The target is a cupin from Cytophagales, possibly one domain of a larger protein, and the binder is a 125-residue nanobody.

Target sequence: MNKEEIERGDRFMLVDAVEYTTDSITSRPIIKKLSGTVVATAFNAGKNLLEGTSPFDTLIQITEGTAQVFIESRAITLKVGEAIVIPAHMRSSMAAIARFKMVTTIIKSGYEDVS

Starting design: DVQLVESGGGLVQPGGSLRLSCAASGRTISKYMMGWFRQAPGKAREFVVAIRGENIFNDAVSLEGRFTISRDNAKNTVYLQINSLRPEDTAVYYCASTKGGYWIFDIGESGFTYWGQGTLVTVSS

A model of the two together, with the target as the first chain:
């Protein structure tokens, strides 16, 4: 069974691309390609991403609620409509004091095909 | 050296259940992101579910909550419980681990550097 993608050509609300679950951080791909991904993610209250890194720059856009983002020693609060880019390899973490939703975009480096 | 060995695959009937195991050596699984992926014939390998710390990362929308990850730290083993099996769940299932404190935003295999050999699950009538 393959992951269900957003129906191409139809409009949708970003906040509705993913739903909360009680025991997890839940994601749904909007676009998934070798060259990059756009993923909707829902965090229930009290869920935290422990400090770590990513091999890619990650654009985070908040679609519902408020996220706490920590990049190295800086604490940053993001609200609906706000965004941040977490640089590749930079230590960061996230906390959901209250539940929130986001969309993440990653353009993976390398060579993109033009066809 | 980090080694991951999957087991528990086999032939099952639709609607059945399986529990896959991933025995790890060369690292303590509670300290790393551990994940399950699958690859159906002729398709790209796809993310199923992962765990790091107390956080579970899944795509519950497309898998309808039928896939549950757990771990037994004393046995250094990660499990995948698969319920309500369907023919489209037929795939080779892989266990994977990230290097260090990497975490994955894109629900894909980027950042997973250690992989098992896979265990085949076949669902047929």
């Amino acid at each position: 069974m393959n992951k269900e993608e957003i129906e191409r050509g139809d409009r949708f609300m970003l906040v509705d691309a993913v739903e909360y679950t009680t025991d997890s951080i839940t994601s749904r791909p909007i676009i998934k390609k070798l060259s990059g991904t756009v993923v909707a993610t829902a965090f229930n209250a009290g869920k935290n991403l422990l400090e770590g890194t990513s091999p890619f720059d990650t654009l985070i856009q908040i679609t519902e609620g408020t996220a706490q983002v920590f990049i190295e020693s800086r604490a940053i609060t993001l609200k609906v409509g706000e965004a941040i880019v977490i640089p590749a390899h930079m230590r960061s973490s996230m906390a959901a004091i209250a539940r929130f939703k986001m969309v993440t975009t990653i353009i993976k480096s390398g060579y993109e095909d033009v066809s | 050296d980090v080694q991951l060995v999957e087991s528990g695959g086999g032939l099952v009937q639709p609607g059945g259940s399986l529990r896959l195991s991933c025995a790890a050596s060369g690292r303590t699984i509670s300290k790393y992101m551990m994940g399950w992926f699958r690859q159906a014939p002729g398709k790209a390998r796809e993310f199923v579910v992962a765990i790091r710390g107390e956080n579970i990362f899944n795509d519950a929308v497309s898998l309808e909550g039928r896939f549950t990850i757990s771990r037994d730290n004393a046995k250094n083993t990660v499990y995948l419980q698969i319920n309500s099996l369907r023919p489209e769940d037929t795939a080779v299932y892989y266990c994977a681990s990230t290097k260090g404190g990497y975490w994955i935003f894109d629900i894909g295999e980027s950042g997973f550097t250690y992989w098992g050999q896979g265990t085949l699950v076949t669902v047929s009538s």

Residues are numbered sequentially along each chain, not by an antibody scheme. Every structure and outcome here is computed, not measured.

The starting design sits on the target through two loops. In CDR2, the backbones of I56 and N58 hydrogen-bond to the target strand at I25 and S27, while R52 reaches the backbone of target L50 and E51. In CDR3, W103 and F105 lie against a largely nonpolar patch around target L49, and D106 forms a salt bridge with target K108.

Each step makes several swaps in the binder and is compared with the template, the best design so far.

## Step 1: positions 55, 56 and 107

Is N55I+I56L+I107T predicted to harm or help the complex?

Result: Harm. In the starting design, N55 hydrogen-bonds to the backbone of target N48, I56 pairs with target I25, and I107 rests on target S27, P29 and V39. The variant has no reliable placement. Isoleucine cannot make a side-chain hydrogen bond and threonine offers less nonpolar surface, so either could contribute. The starting design remains the template.

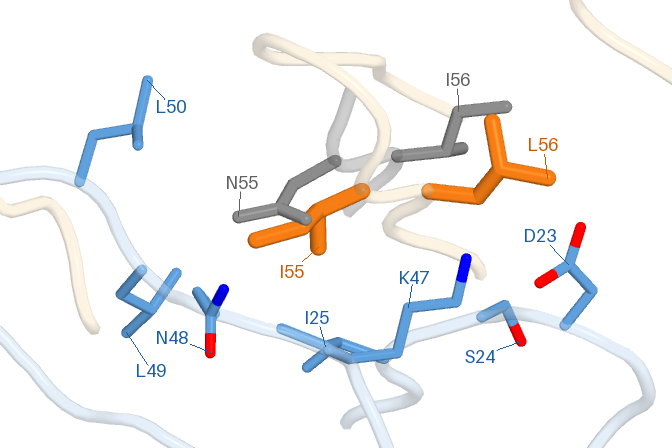
N55I+I56L near target I25 and N48, with old side chains gray, new ones orange and target residues blue. These views use one predicted model apiece and draw its polar contacts as dashes; only those that persist from model to model count as bonds in the text.

## Step 2: positions 55, 101 and 110

Would N55S+G101S+S110D make the predicted binding worse or better?

Result: Better. S55 keeps the bond to target N48 with a smaller side chain, and S101 keeps the backbone bond to target T53. Position 110 trades a hydrogen bond to target K108 and contact with target F56 for a salt bridge to that lysine. Binder V61 also meets target E4. The charge pairing may help, though no swap is isolated. All three enter the template.

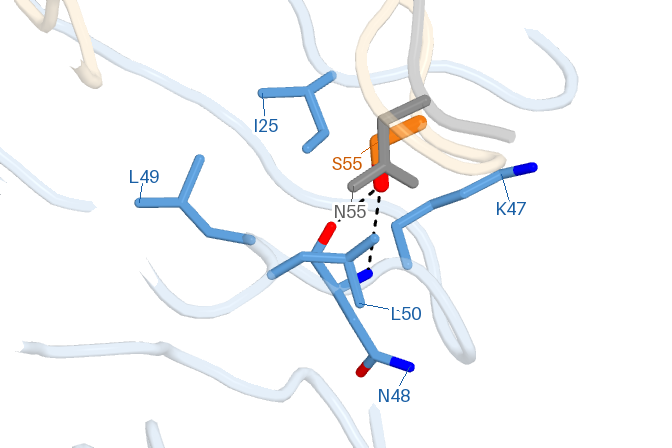
N55S beside target I25, N48 and L49.

## Step 3: positions 55 and 58

Is S55I+N58F expected to increase affinity?

Result: No; a large decrease is expected. The template's S55 bonds to target N48, and N58 bonds to target T26 while pairing with the strand around it. With both polar side chains replaced by larger nonpolar ones, the model cannot place the binder dependably. This edge seems to prefer hydrogen-bonding groups. The template stands.

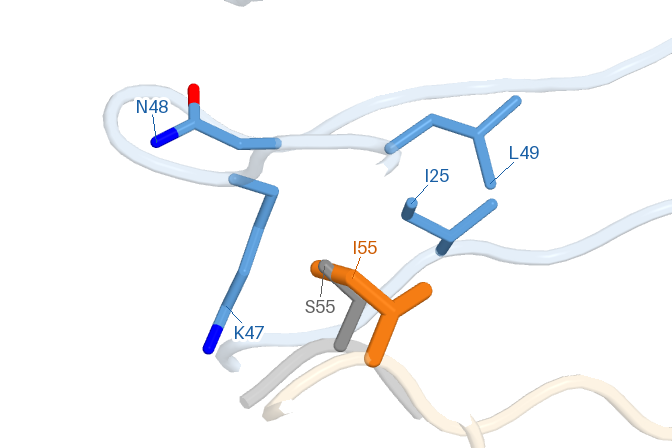
S55I near target I25, K47 and N48.

## Step 4: positions 57 and 113

Would F57L+T113A hurt how the binder sticks?

Result: Yes, it is predicted to hurt. F57 lies against target I25 and L49, whereas L57 only grazes target I25 and S27. Binder W103 also loses its packing against target G52. Position 113 makes no lasting contact either way, so the likelier cause is that leucine covers less than the aromatic ring. Neither swap is kept.

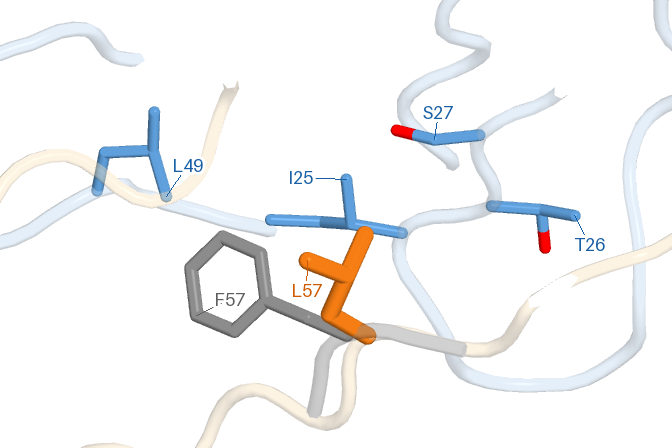
F57L among target I25, S27 and L49.

## Step 5: positions 59 and 102

What effect does D59A+Y102R have on affinity?

Result: Predicted affinity falls sharply. In the template, D59 only brushes target S27, and Y102 rests on target P55. No trustworthy complex emerges for the variant. A flexible, charged arginine may be a poor substitute for a ring against proline, although D59 could also help shape its loop. The template is unchanged.

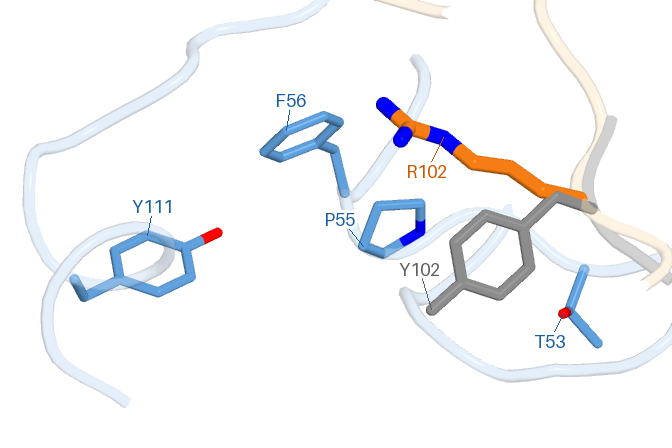
Y102R near target T53, P55 and F56.

## Step 6: positions 101 and 107

In the model, is S101M+I107L harmful or helpful?

Result: Helpful. M101 makes the same backbone bond to target T53 that serine and glycine did. Where the template's I107 touches only target P29, L107 also reaches target S27 and V39, and its backbone bonds to target K32. Leucine's branch lies farther from the backbone, which may suit this surface, but methionine's share is unknown. Both join the template.

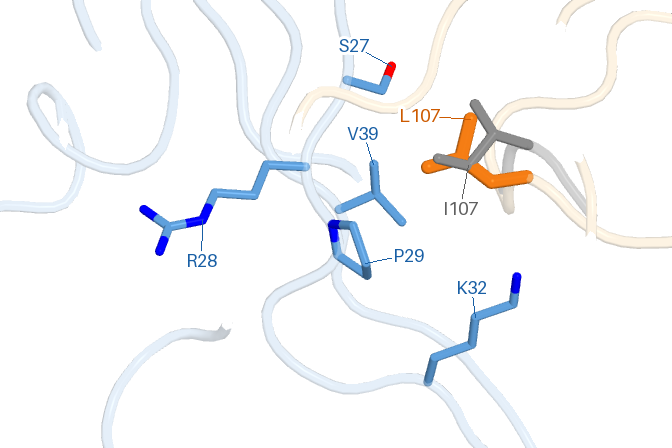
I107L beside target S27, P29, K32 and V39.

## Step 7: positions 52 and 107

Would R52V+L107I be expected to worsen or improve binding?

Result: Worsen it greatly. R52 lies along target L50 and bonds to the backbone of target L50 and E51, which short, nonpolar valine cannot do. The variant finds no convincing position. Reversing the swap at 107 may cost something, but earlier templates docked with isoleucine there, so suspicion falls mainly on R52V. Both are dropped.

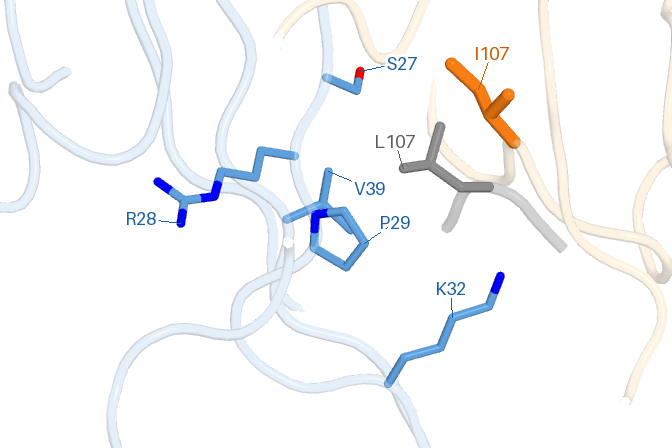
L107I near target S27, P29 and V39.

## Step 8: positions 57 and 110

Should F57V+D110Y raise the predicted affinity?

Result: No; a steep drop is expected. The swaps remove both the ring covering target I25 and L49 and the charge paired with target K108, and the binder's placement becomes uncertain. Valine is smaller still than the leucine of step 4, so inadequate packing is plausible, perhaps compounded by the lost salt bridge. The template holds.

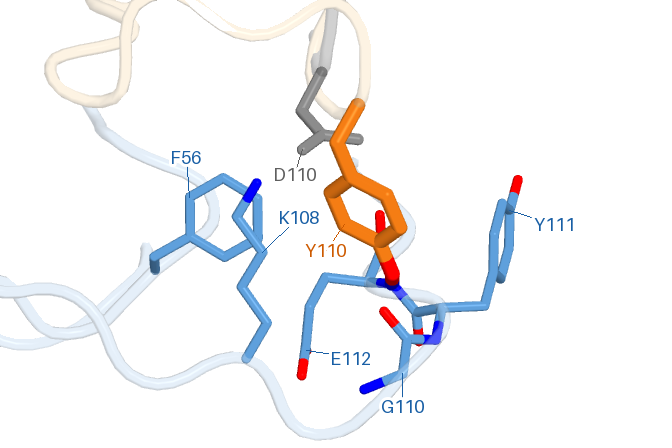
D110Y near target F56, K108 and Y111.

## Step 9: positions 102 and 108

Would Y102F+G108S hurt the binder's hold on the target?

Result: No, it is predicted to help a great deal. The swapped residues explain little: F102 leaves target P55 and merely skims target T53, while S108 lightly touches target K32 and K108, much as glycine did K32.

Elsewhere, binder W103 gains packing against target S54 and T58 and a hydrogen bond to target S92, while L107 loses its contacts with target S27, P29 and K32. Serine is less flexible than glycine and might settle CDR3 into a better fit, though the swaps are not separated. Both go into the template.

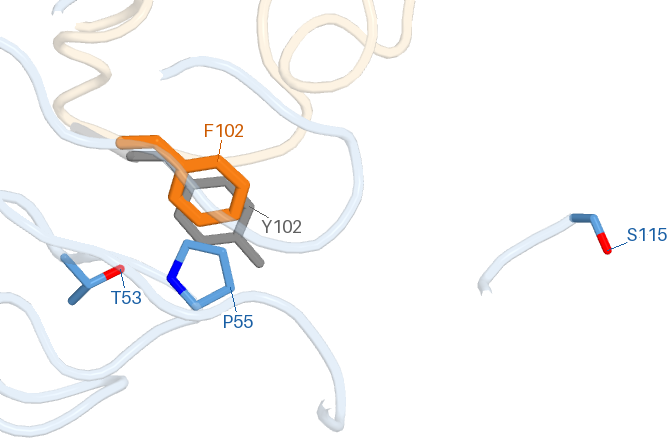
Y102F near target T53 and P55.

## Step 10: positions 52 and 108

How does R52K+S108T affect affinity?

Result: Computed affinity decreases greatly. K52 keeps the backbone bond to target E51 but loses both the bond and the packing at target L50. T108 gains a hydrogen bond to target K108, while binder I56 and A60 lose packing on target S24 and R28. Positive charge alone seems insufficient at 52, where arginine's broad tip can bridge two backbone groups. The template stays.

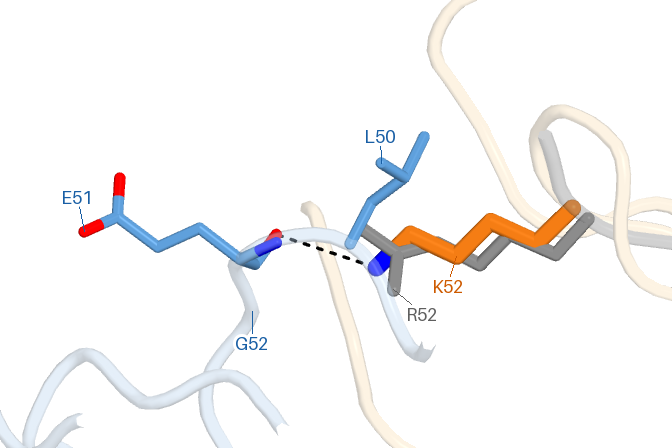
R52K beside target L50, E51 and G52.

## Step 11: positions 52, 101 and 105

Is R52F+M101S+F105P predicted to be harmful or helpful?

Result: Very harmful. F52 touches target L50 but makes neither of arginine's hydrogen bonds, and S101 loses the bond to target T53. The template's F105 nestles among target T41, F43, L49, M102 and T104 and bonds through its backbone to target S27. Proline, small and lacking a backbone NH, makes only glancing contacts, and the binder shifts. None is kept.

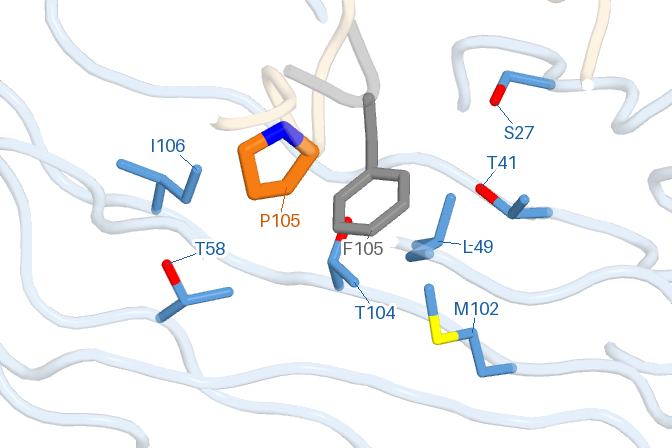
F105P among target S27, T41, L49 and T104.

## Step 12: positions 52 and 101

Would R52F+M101S make the modelled binding worse or better?

Result: Much worse. S101 holds the bond to target T53 this time, and F52 lies against target L49 and L50. Arginine's hydrogen bonds are still missing, and binder W103 loses its bond to target G52. So the previous loss does not require proline. Since serine at 101 served in an earlier template, R52F is the stronger suspect. The template is retained.

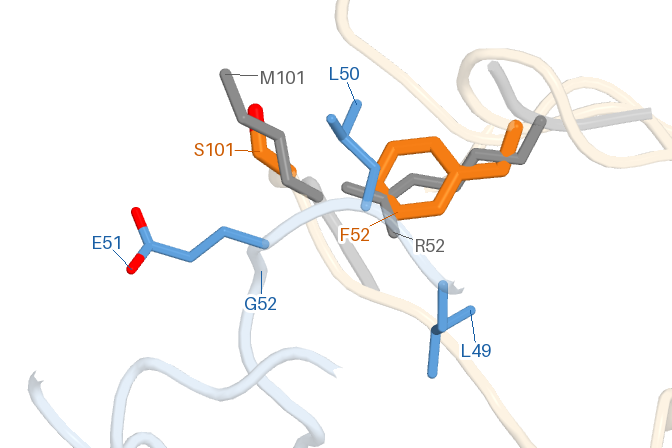
R52F+M101S near target L49, L50, E51 and G52.

## Step 13: positions 52 and 105

Is an increase in affinity expected from R52F+F105P?

Result: No; a large decrease is expected. Even with M101 retained, the model settles on no credible arrangement. The variant lacks both the arginine that grips target L50 and E51 and the ring seated by target F43, which probably removes two anchors at once. The template does not change.

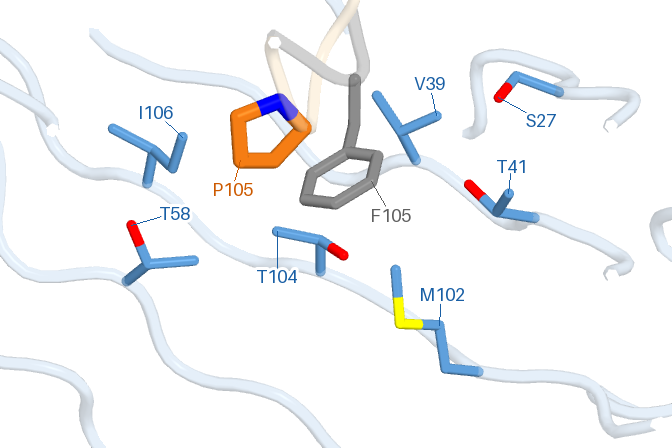
F105P near target S27, T41, M102 and T104.

## Step 14: positions 52 and 102

Would R52F+F102G hurt binding?

Result: Yes, it is predicted to hurt badly. F52 spreads over target L49, L50 and E51 without hydrogen bonding, and G102, like the ring it replaces, makes only faint contact. Binder W103 loses target T58, and F105 loses its bond to target S27. Nonpolar contact at 52 again seems a poor exchange for arginine's bonds, though glycine may also loosen CDR3. Both are discarded.

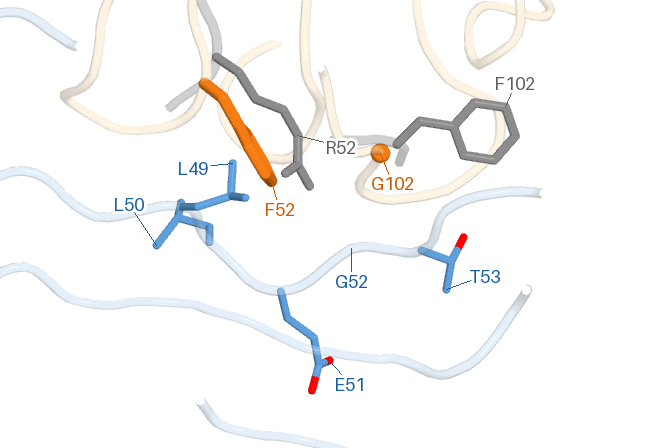
R52F+F102G beside target L49, L50, E51 and T53.

## Step 15: positions 102 and 113

What does F102G+T113A do to affinity?

Result: Predicted affinity drops steeply, and no well-defined complex forms in the model. Direct contacts do not explain this, since F102 scarcely meets target T53 and T113 has no persistent target partner. Glycine beside binder W103 may make the loop too flexible, or T113 may support the loop from within. The template stays as it is.

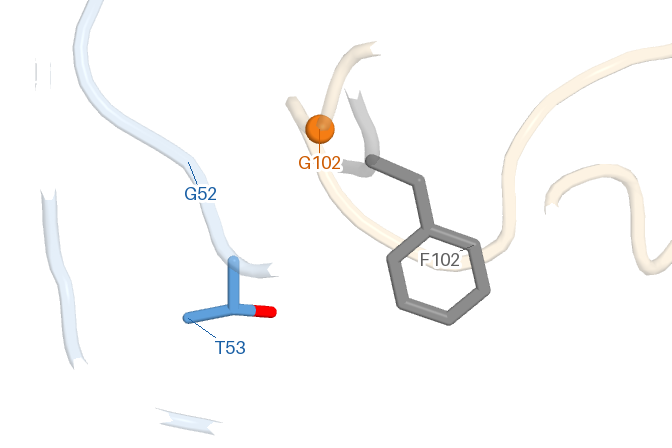
F102G near target G52 and T53.

## Step 16: positions 55 and 108

Is S55Y+S108Y expected to harm or help the complex?

Result: Harm it severely. S55 bonds to the backbone of target N48, and S108 sits lightly by target K32 and K108. With two tyrosines, the docking is no longer reliable. Tyrosine keeps a hydroxyl but carries it much farther out on a bulky ring, so either site may be too cramped. Both serines remain in the template.

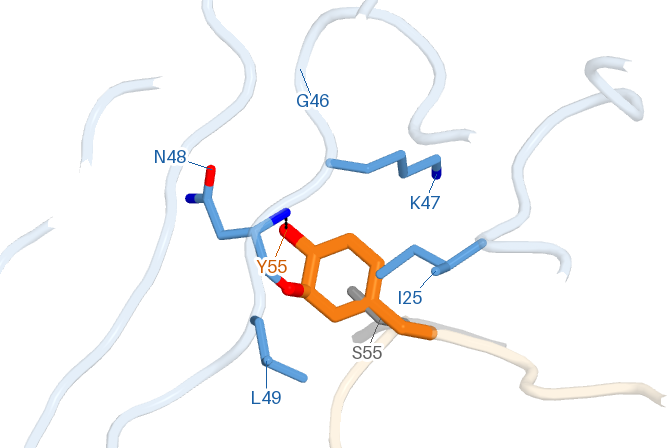
S55Y near target I25, K47 and N48.

## Step 17: positions 103 and 110

Would W103H+D110Y make predicted binding worse or better?

Result: Worse. H103 preserves the hydrogen bonds to target G52, T53 and S92, but its smaller ring no longer reaches target S54, T58 or I86. Y110 exchanges the salt bridge to target K108 for packing on target P55 and F56. Either loss could matter. Because this variant still docks with Y110, F57V looks the more disruptive swap of step 8. The template stands.

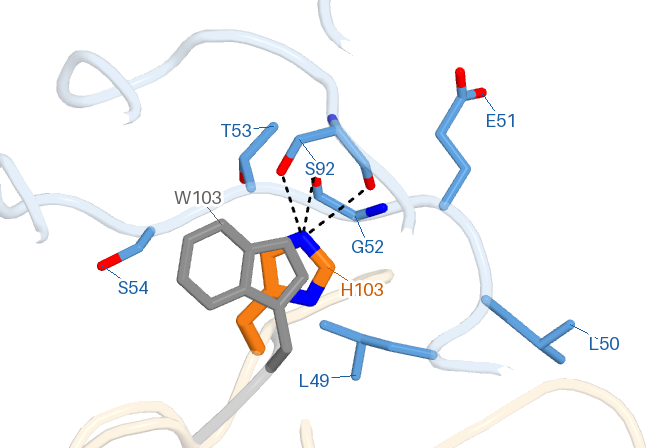
W103H among target L49, G52, T53 and S92.

## Step 18: positions 56 and 102

Is I56Q+F102Y expected to increase affinity?

Result: Yes, an increase is expected. Q56 keeps isoleucine's contact with target S24 and its backbone bond to target I25. Y102 returns to target P55, and binder N58 gains a hydrogen bond to target T21 and packing on target T26. Glutamine may suit this polar edge, but the credit cannot be divided. Tyrosine's return hints that G108S mattered more in step 9. Both swaps are kept.

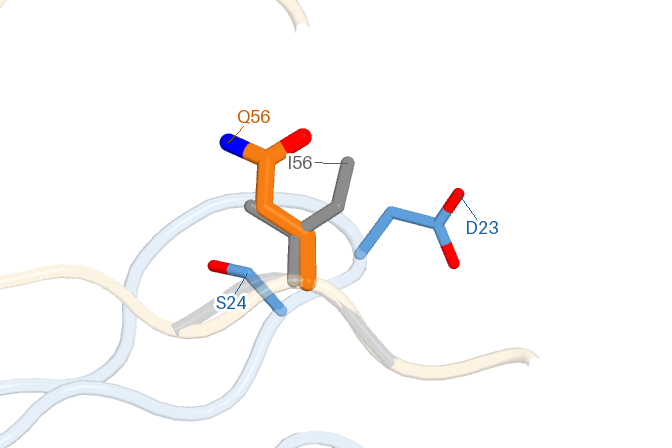
I56Q beside target D23 and S24.

## What the target wants

The best design comes from step 18 and carries N55S+I56Q+G101M+I107L+G108S+S110D relative to the start. It is predicted to bind far better, with a confidently modelled interface.

Final design: DVQLVESGGGLVQPGGSLRLSCAASGRTISKYMMGWFRQAPGKAREFVVAIRGESQFNDAVSLEGRFTISRDNAKNTVYLQINSLRPEDTAVYYCASTKGMYWIFDLSEDGFTYWGQGTLVTVSS

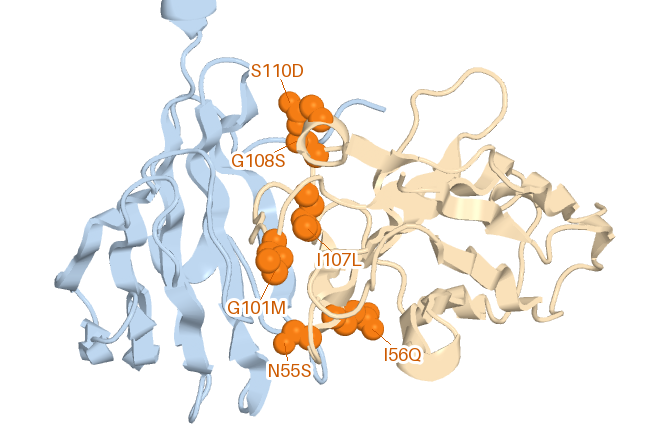
The final complex, with the target pale blue, the binder pale orange and side chains that differ from the start as orange spheres.

The predictions favor a binder that pairs its backbone with the target strand at I25 to S27, here through Q56, N58 and A60. Around that pairing, they favor arginine at 52 for the backbone of target L50 and E51, a small polar residue at 55 for target N48, phenylalanine at 57 over target I25 and L49, and a hydrogen-bonding side chain at 58.

In CDR3, they favor large aromatics: W103 between target L49, T58 and I86, F105 by target F43 and M102, and a ring at 102, where tyrosine meets target P55. Position 101 bonds to target T53 through its backbone and accepts varied side chains. An acidic D106 pairs with target K108. L107, S108 and D110 arrive in improved designs but are not among the final model's main contacts, so their individual value is less certain.

The predictions argue against replacing R52, even with lysine, putting bulk at 55, shrinking the aromatics, or introducing glycine at 102 or proline at 105. Because the swaps always come in groups, these preferences are inferred from recurring patterns.